# Designing a nanobody against a DUF2635 domain-containing protein

The target, a DUF2635 domain-containing protein from Desulfovibrionales: MAQNTLYLKPAKGRVVRDPRDGKALPEHGKPVLATSYWTRRLRDGDVEKTTAQAVKKAEDALAKIAKEE

The starting nanobody, numbered sequentially along its chain: QVKLEESGGGLVQAGGSLRLSCAASERPGDNDNMAWFRQAPGAEREFVAVINWSSGSTYYADSVKGRFTISRDNAKVTVYLQMNNLKREDTAVYFCAVIRLPNYDDFSRARVYWGQGTQVTVSS

Computed backbone of the complex, before any changes:
């Protein structure tokens, strides 16, 4: 468990890329390290805080959709 | 009712590339996502990738990250799945879907509309 973890999602209508892998943040969010990069994105309104529970709920819902009728 | 038409499936050698297309008969709404799912022989259908139609934000299953790219062409009302560095494990029927959300990013209350599927076979 990362003690300095934030769960962030892009603000609505924004595409925000993670500099570590170059990929856009999922709309429902993902965990990131609480670096100065992400702290600035949060302060500037490019991303919003979410929770581990909300991210897992979204991921579980996509998995459930896949397995439905 | 929205109709989805997949194309681009086929036989490809391992390490190869293939691009799937899915045209929608109606433009997705502001909260709608388009997605790809797949079902391998004898397995449960699984999520592959999703793109929010209005924002373009994307999300991928861990098994395809770095190899697959979902994108959209707003003018053609079409979503694509670019599949690179294909592996035998990628062999499956690939289904396009429109995922309608009542609220932004609320997948738990989604209504889903499915395409007919297109076969992708990766040979060694």
């Amino acid at each position: 468990m990362a003690q300095n973890t934030l769960y962030l999602k892009p603000a609505k209508g924004r595409v925000v890329r993670d500099p570590r892998d170059g990929k856009a943040l999922p709309e429902h969010g993902k965990p990131v390290l609480a670096t100065s990069y992400w702290t600035r994105r949060l302060r500037d309104g490019d991303v919003e805080k979410t929770t581990a529970q909300a991210v897992k709920k979204a991921e579980d819902a996509l998995a459930k959709i896949a397995k439905e009728e | 009712q929205v109709k989805l038409e997949e194309s681009g499936g086929g036989l490809v050698q391992a390490g190869g590339s293939l691009r799937l297309s899915c045209a929608a008969s109606e433009r997705p709404g502001d909260n709608d996502n388009m997605a790809w799912f797949r079902q391998a022989p004898g397995a449960e259908r699984e999520f592959v990738a999703v793109i929010n139609w209005s924002s373009g934000s994307t999300y991928y299953a861990d098994s395809v990250k770095g190899r697959f790219t979902i994108s959209r062409d707003n003018a053609k009302v079409t979503v694509y799945l670019q599949m690179n560095n294909l592996k035998r494990e990628d062999t499956a029927v690939y289904f396009c879907a429109v995922i309608r959300l009542p609220n932004y990013d609320d997948f738990s209350r989604a209504r889903v509309y499915w395409g007919q599927g297109t076969q992708v076979t990766v040979s060694s």

All structures and binding outcomes here are computed predictions, not measurements.

## CDR3 and its neighbours

What is the predicted consequence of A110K+V112M for target engagement? Probably much weaker engagement than the starting design, which remains the incumbent. In that design, the binder's CDR3 residue Val112 rests against Ile65 in the target's helix, and Ala110 grazes it. The mutant cannot be placed reliably. Two longer side chains, one charged, may crowd this hydrophobic spot.

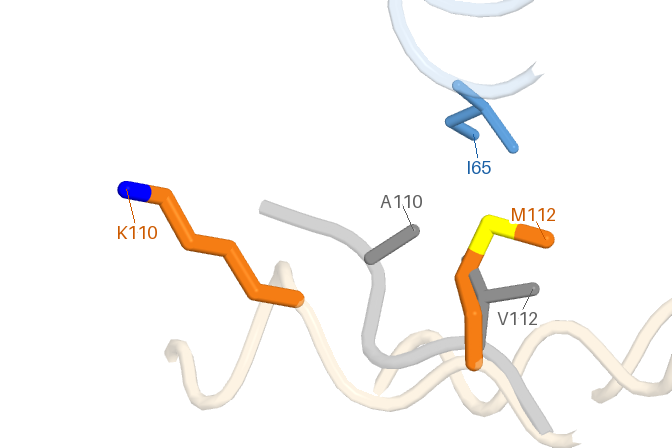
A110K+V112M overlaid on the earlier design's pose near target Ile65, with old side chains gray, new ones orange and target residues blue. Only one of the repeated predictions is pictured each time, with dashes for its possible hydrogen bonds; the description keeps to bonds found in a majority of the models.

Does N52F+Y104F+D105A weaken or strengthen predicted binding? Neither; it holds about steady, and the incumbent stays. In CDR2, Phe52 trades a hydrogen bond to target Glu27 for contact with Pro26 and Glu27. Phe104 still lies against target Lys12 and Glu27, while Ala105 gives up a salt bridge to target Lys9 and touches Glu27 and His28. These polar bonds appear dispensable, or else the new packing offsets their loss.

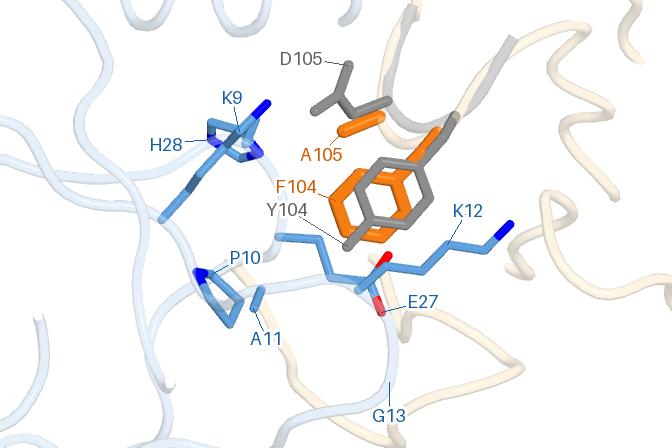
Y104F and D105A beside target Lys9, Lys12, Glu27 and His28.

Would D105N+V112L be considered affinity-maturing? No, it erodes predicted affinity and is dropped. The model finds no dependable arrangement for the complex. Asn105 lacks the charge that paired with target Lys9, but the previous mutant managed without it. Suspicion therefore leans toward the larger Leu112 beside target Ile65, although neither change is tested alone.

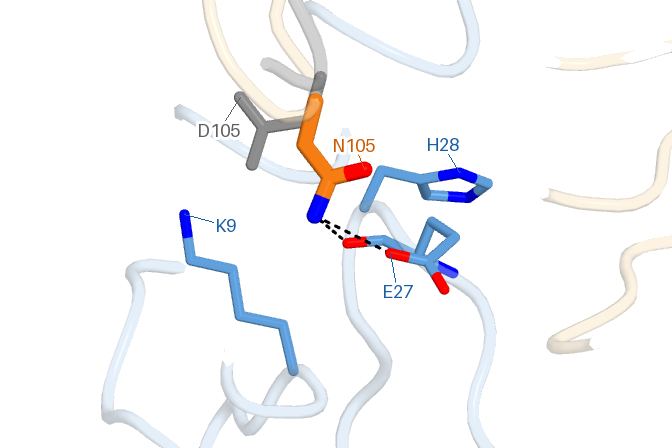
D105N near target Lys9, Glu27 and His28.

## The target loops around Lys12 and Glu27

Does N52S+D105G retain, exceed or fall short of the incumbent's binding? It is predicted to exceed it and becomes the new incumbent. Both smaller residues only brush target Glu27, so the Asn52 hydrogen bond and the Asp105 salt bridge to Lys9 disappear. The binder's Ser57 and Ile99 also loosen their contacts. These losses do not explain the gain; extra room around Glu27 is one possibility.

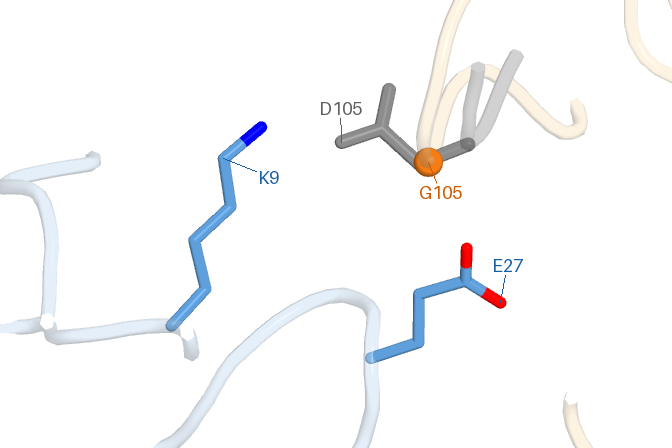
D105G with target Lys9 and Glu27.

How is D30G+Y104L+G105D expected to affect engagement? It probably weakens it, so the incumbent stands. Asp105 recovers the salt bridge to target Lys9. However, the incumbent's Tyr104 hydrogen-bonds to the target's Pro10 backbone and lies along Ala11, Lys12 and Glu27, whereas Leu104 keeps only Glu27. In CDR1, Gly30 loses a faint contact with target Lys12 and Asn31 loses its hydrogen bond to it. A restored salt bridge does not guarantee a better design.

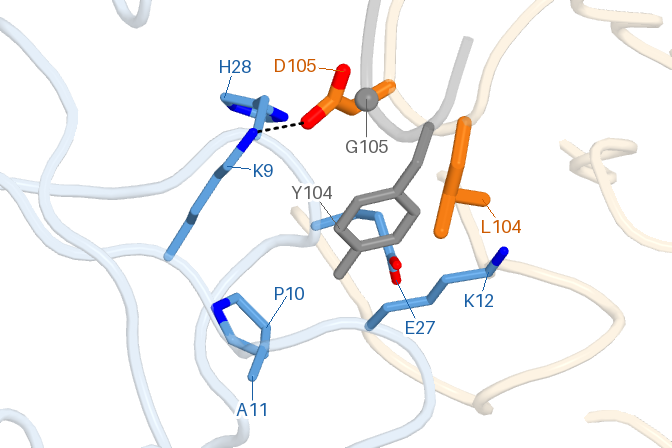
Y104L and G105D beside target Lys9 through Lys12, Glu27 and His28.

Does S55R+T58N+Y104W weaken or strengthen binding? It weakens it in the model and is set aside. Ser55 sits against target Gly13, but the long Arg55 only skims Gly13, Val15 and Glu27. Asn58 stays peripheral. Trp104 hydrogen-bonds to target Glu27 in place of tyrosine's contacts along Pro10 to Lys12, and the binder's Asn31 again lets go of Lys12. The larger side chains seem to find little extra surface to use.

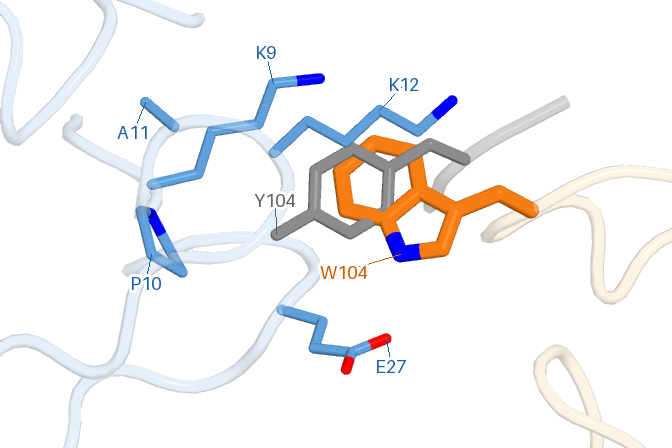
Y104W near target Lys9 through Lys12 and Glu27.

Is S55F+Y59V+G105S an affinity-maturing combination? No, computed affinity falls, and the incumbent is kept. Phe55 adds contact with target Lys12, and Ser105 hydrogen-bonds to the Glu27 backbone. The likelier cost is at CDR2 position 59. Tyrosine spans from the target's loop residues Pro26 and His28 to its helix residues Glu59 and Leu62, while the shorter valine reaches only the loop.

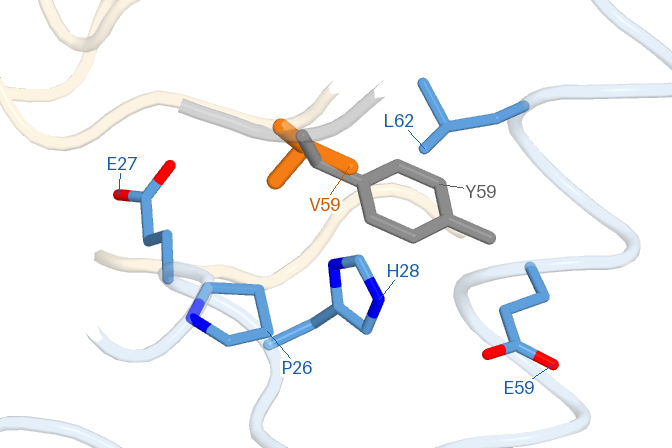
Y59V among target Pro26, Glu27, His28, Glu59 and Leu62.

Does D30G+S52D+S108N match, beat or trail the incumbent? Its predicted binding trails, so it goes no further. Asn108 makes firmer contact with target Lys57 than serine does, and Gly30 drops the light touch on Lys12. Asp52 brings a negative charge close to target Glu27, and repulsion between the carboxylates plausibly contributes to the loss.

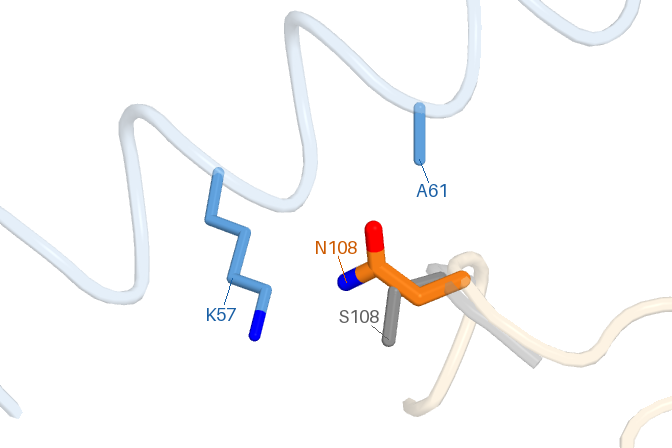
S108N beside target Lys57 and Ala61.

What should S52L+I99M+Y104F do to target engagement? It probably weakens it greatly, and the incumbent remains. No trustworthy pose emerges. Leu52 puts hydrophobic bulk beside target Glu27, Met99 replaces a branched residue near Leu62 and Ile65, and Phe104 lacks the hydroxyl for bonding to the Pro10 backbone. An earlier mutant tolerated phenylalanine at both 52 and 104, so neither bulk nor the missing hydroxyl is a sufficient explanation.

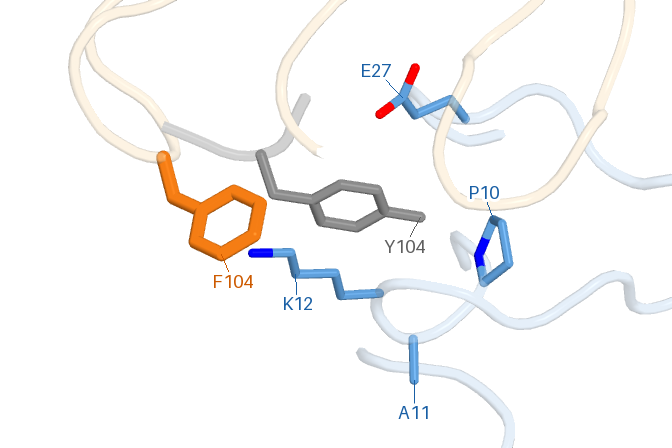
Y104F overlaid on the earlier design's pose, with target Pro10, Ala11, Lys12 and Glu27.

## CDR3 between the target's loop and helix

Does I99L+Y104P+S108V weaken or strengthen binding? It strengthens predicted binding by a wide margin, and this mutant becomes the incumbent. Leu99, like isoleucine, only grazes target Leu62 and Ile65. Pro104 keeps Glu27 but leaves Pro10 through Lys12, and the binder's Asn31 loses its bond to Lys12. Meanwhile Val108 settles against target Lys57, and the unchanged Phe107 gains target His28 and Ala58. Proline restricts the backbone and may shape CDR3 to seat Phe107, but the credit cannot be divided among the changes.

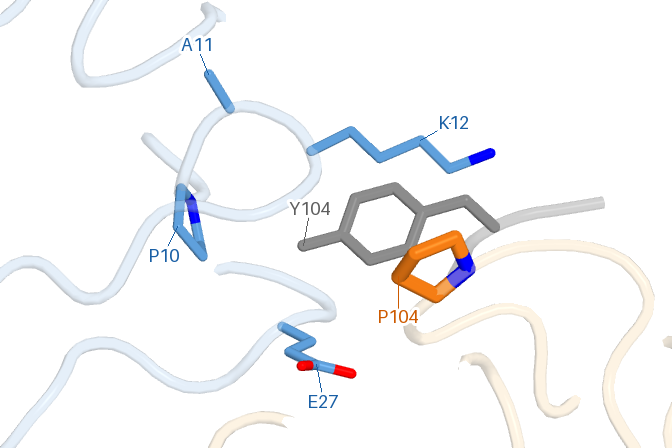
Y104P with target Pro10, Ala11, Lys12 and Glu27.

Would S52H+F107L+V112I mature affinity? No, modelled affinity drops sharply, and the changes are discarded. His52 preserves the hydrogen bond that Ser52 now makes to target Glu27. Leu107 still meets His28, Ala58 and Leu62, and Ile112 still meets Ile65. The binder's Pro104 does slip off Glu27, but the contacts hardly explain so large a fall. Leucine may fill the site less well than a flat aromatic ring.

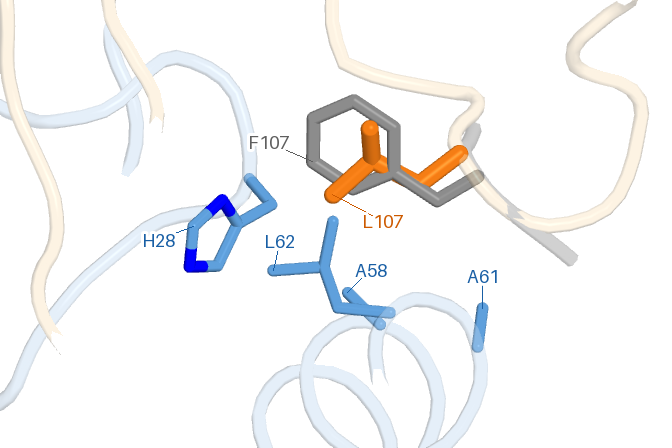
F107L among target His28, Ala58, Ala61 and Leu62.

Does N31R+S52G+V108I retain, exceed or fall short of the incumbent's binding? It falls far short in the prediction and is not kept. Arg31 finds no lasting partner where asparagine brushed target Lys12. Gly52 cannot make serine's hydrogen bond to target Glu27, although the binder's Asn33 picks one up. Ile108 contacts target Ala61 instead of Lys57. The missing hydroxyl or the shifted packing could each contribute.

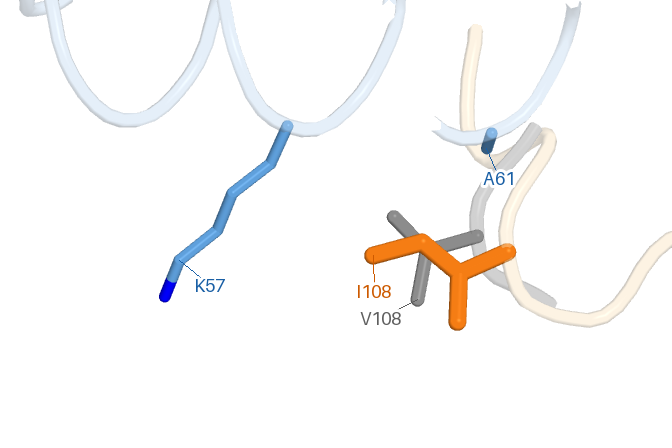
V108I near target Lys57 and Ala61.

What is the expected effect of S55T+N103S+V108S on engagement? Probably little change, so the incumbent holds. Thr55 keeps the hydrogen bond that Ser55 makes to target Glu27 and adds contact with Gly13 and Val15. Position 103 has no consistent target contact either way. Ser108 largely releases target Lys57, which suggests that valine's contact is optional or is compensated here.

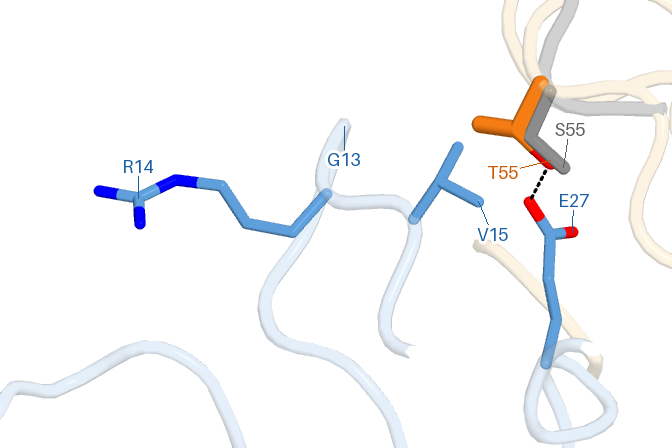
S55T beside target Gly13, Arg14, Val15 and Glu27.

## CDR2 and the surrounding surface

Does T58L+Y59L+L99A weaken or strengthen binding? It is predicted to weaken it severely, leaving the incumbent in place. The mutant's placement is too uncertain to read contacts from. In the incumbent, Thr58 and Leu99 touch the target only lightly, whereas Tyr59 lies against His28, Glu59 and Leu62 and hydrogen-bonds to Glu59. As with valine, losing that ring is a reasonable suspect, though Ala99 could also leave a gap.

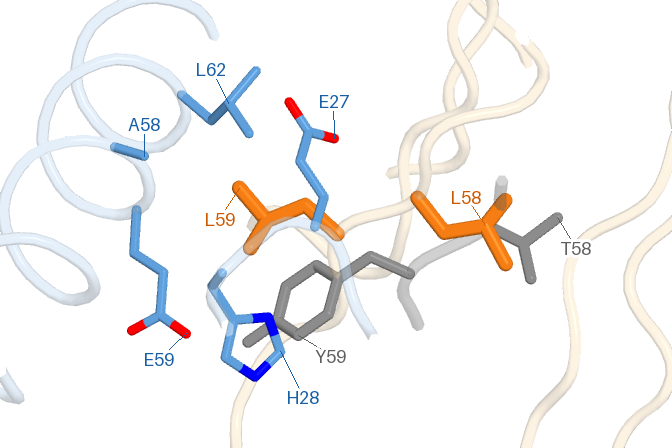
T58L and Y59L near target Glu27, His28, Ala58, Glu59 and Leu62.

Could S57G+Y59R+F107L count as affinity-maturing? No, expected affinity is far lower, and the mutant is rejected. Again the model cannot settle on a complex. Gly57 removes a side chain that skims target Ala24, Leu25 and Glu27. Arg59 might in principle pair with target Glu59, but together with Leu107 it strips away the aromatic rings that cover target His28 and Leu62, a plausible source of the loss.

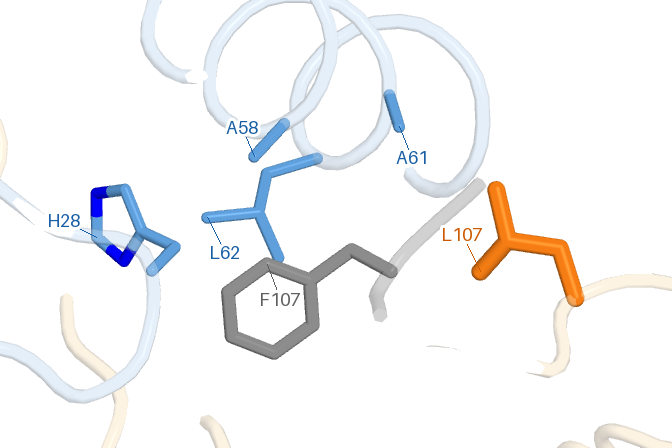
F107L overlaid on the earlier design's pose, with target His28, Ala58, Ala61 and Leu62.

Does S55V+L99V+A110S keep, surpass or fall below the incumbent's binding? It falls far below in the model and is dropped. No reliable binding arrangement is found. Val55 resembles the tolerated threonine in shape but has no hydroxyl to offer target Glu27, which may matter. Val99 and Ser110 also alter light hydrophobic contacts near target Ile65, so the cause remains open.

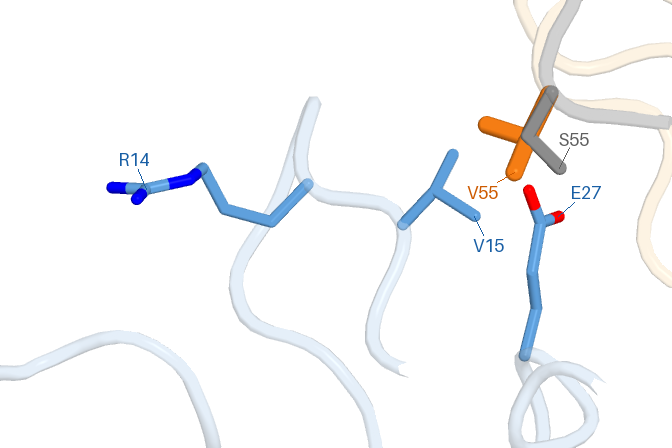
S55V overlaid on the earlier design's pose, near target Arg14, Val15 and Glu27.

What consequence is predicted for N33Q+Y59F+G105D? Probably stronger engagement, and the mutant takes over as incumbent. Gln33, like asparagine, only grazes target Glu27. Phe59 loses the hydrogen bond to target Glu59 but stays against His28, Glu59 and Leu62, suggesting that the ring matters more than the hydroxyl. Asp105 restores the salt bridge to target Lys9 and contacts His28. The same G105D change appeared in a weaker mutant earlier, so its value may depend on its neighbours.

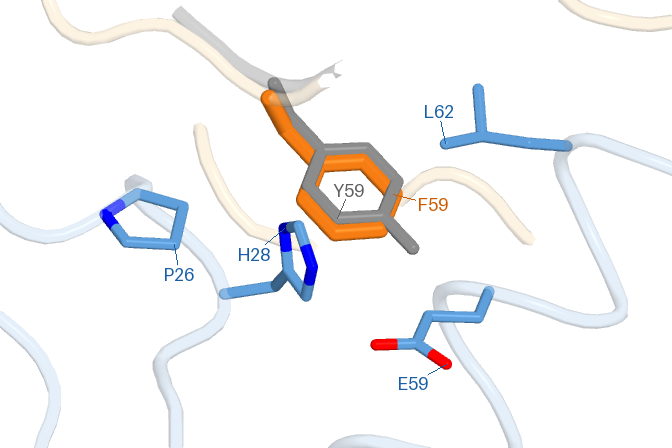
Y59F among target Pro26, His28, Glu59 and Leu62.

## The interface as a whole

The best design overall carries N33Q+N52S+Y59F+I99L+Y104P+S108V, with Asp105 back as it began. Its modelled interface is confident, and it is predicted to bind far better than the starting nanobody.

Its sequence: QVKLEESGGGLVQAGGSLRLSCAASERPGDNDQMAWFRQAPGAEREFVAVISWSSGSTFYADSVKGRFTISRDNAKVTVYLQMNNLKREDTAVYFCAVLRLPNPDDFVRARVYWGQGTQVTVSS

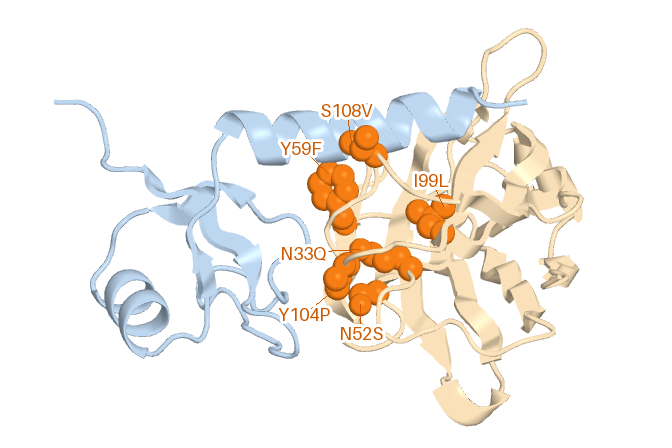
The final complex, with the target pale blue, the binder pale orange and side chains that differ from the start as orange spheres.

The predictions favor hydrophobic cover for the target's helix. The binder's Phe59 and Phe107 lie against target His28 and Leu62, while Val112 and framework residues Phe37, Phe47 and Trp114 cover Leu62, Ile65 and Ala66. At the helix's end, binder Glu44 pairs with target Lys67, and Arg45 hydrogen-bonds to the backbone of Ala66 and Glu68. These framework positions were never varied.

Around target Glu27, the predictions favor small hydroxyl side chains: serine at binder position 52 and serine or threonine at 55, with Ser57 bonding to the target's Leu25 backbone. In CDR3 they favor Pro104 with Leu99, and valine or serine at 108. Asp105 can pair with target Lys9, but that salt bridge appears optional.

Since every change was tested in combination, the cautions are inferences. The predictions argue against non-aromatic residues at binder positions 59 and 107, anything larger than valine at 112, bulky side chains at 55, and a negative charge at 52 next to target Glu27.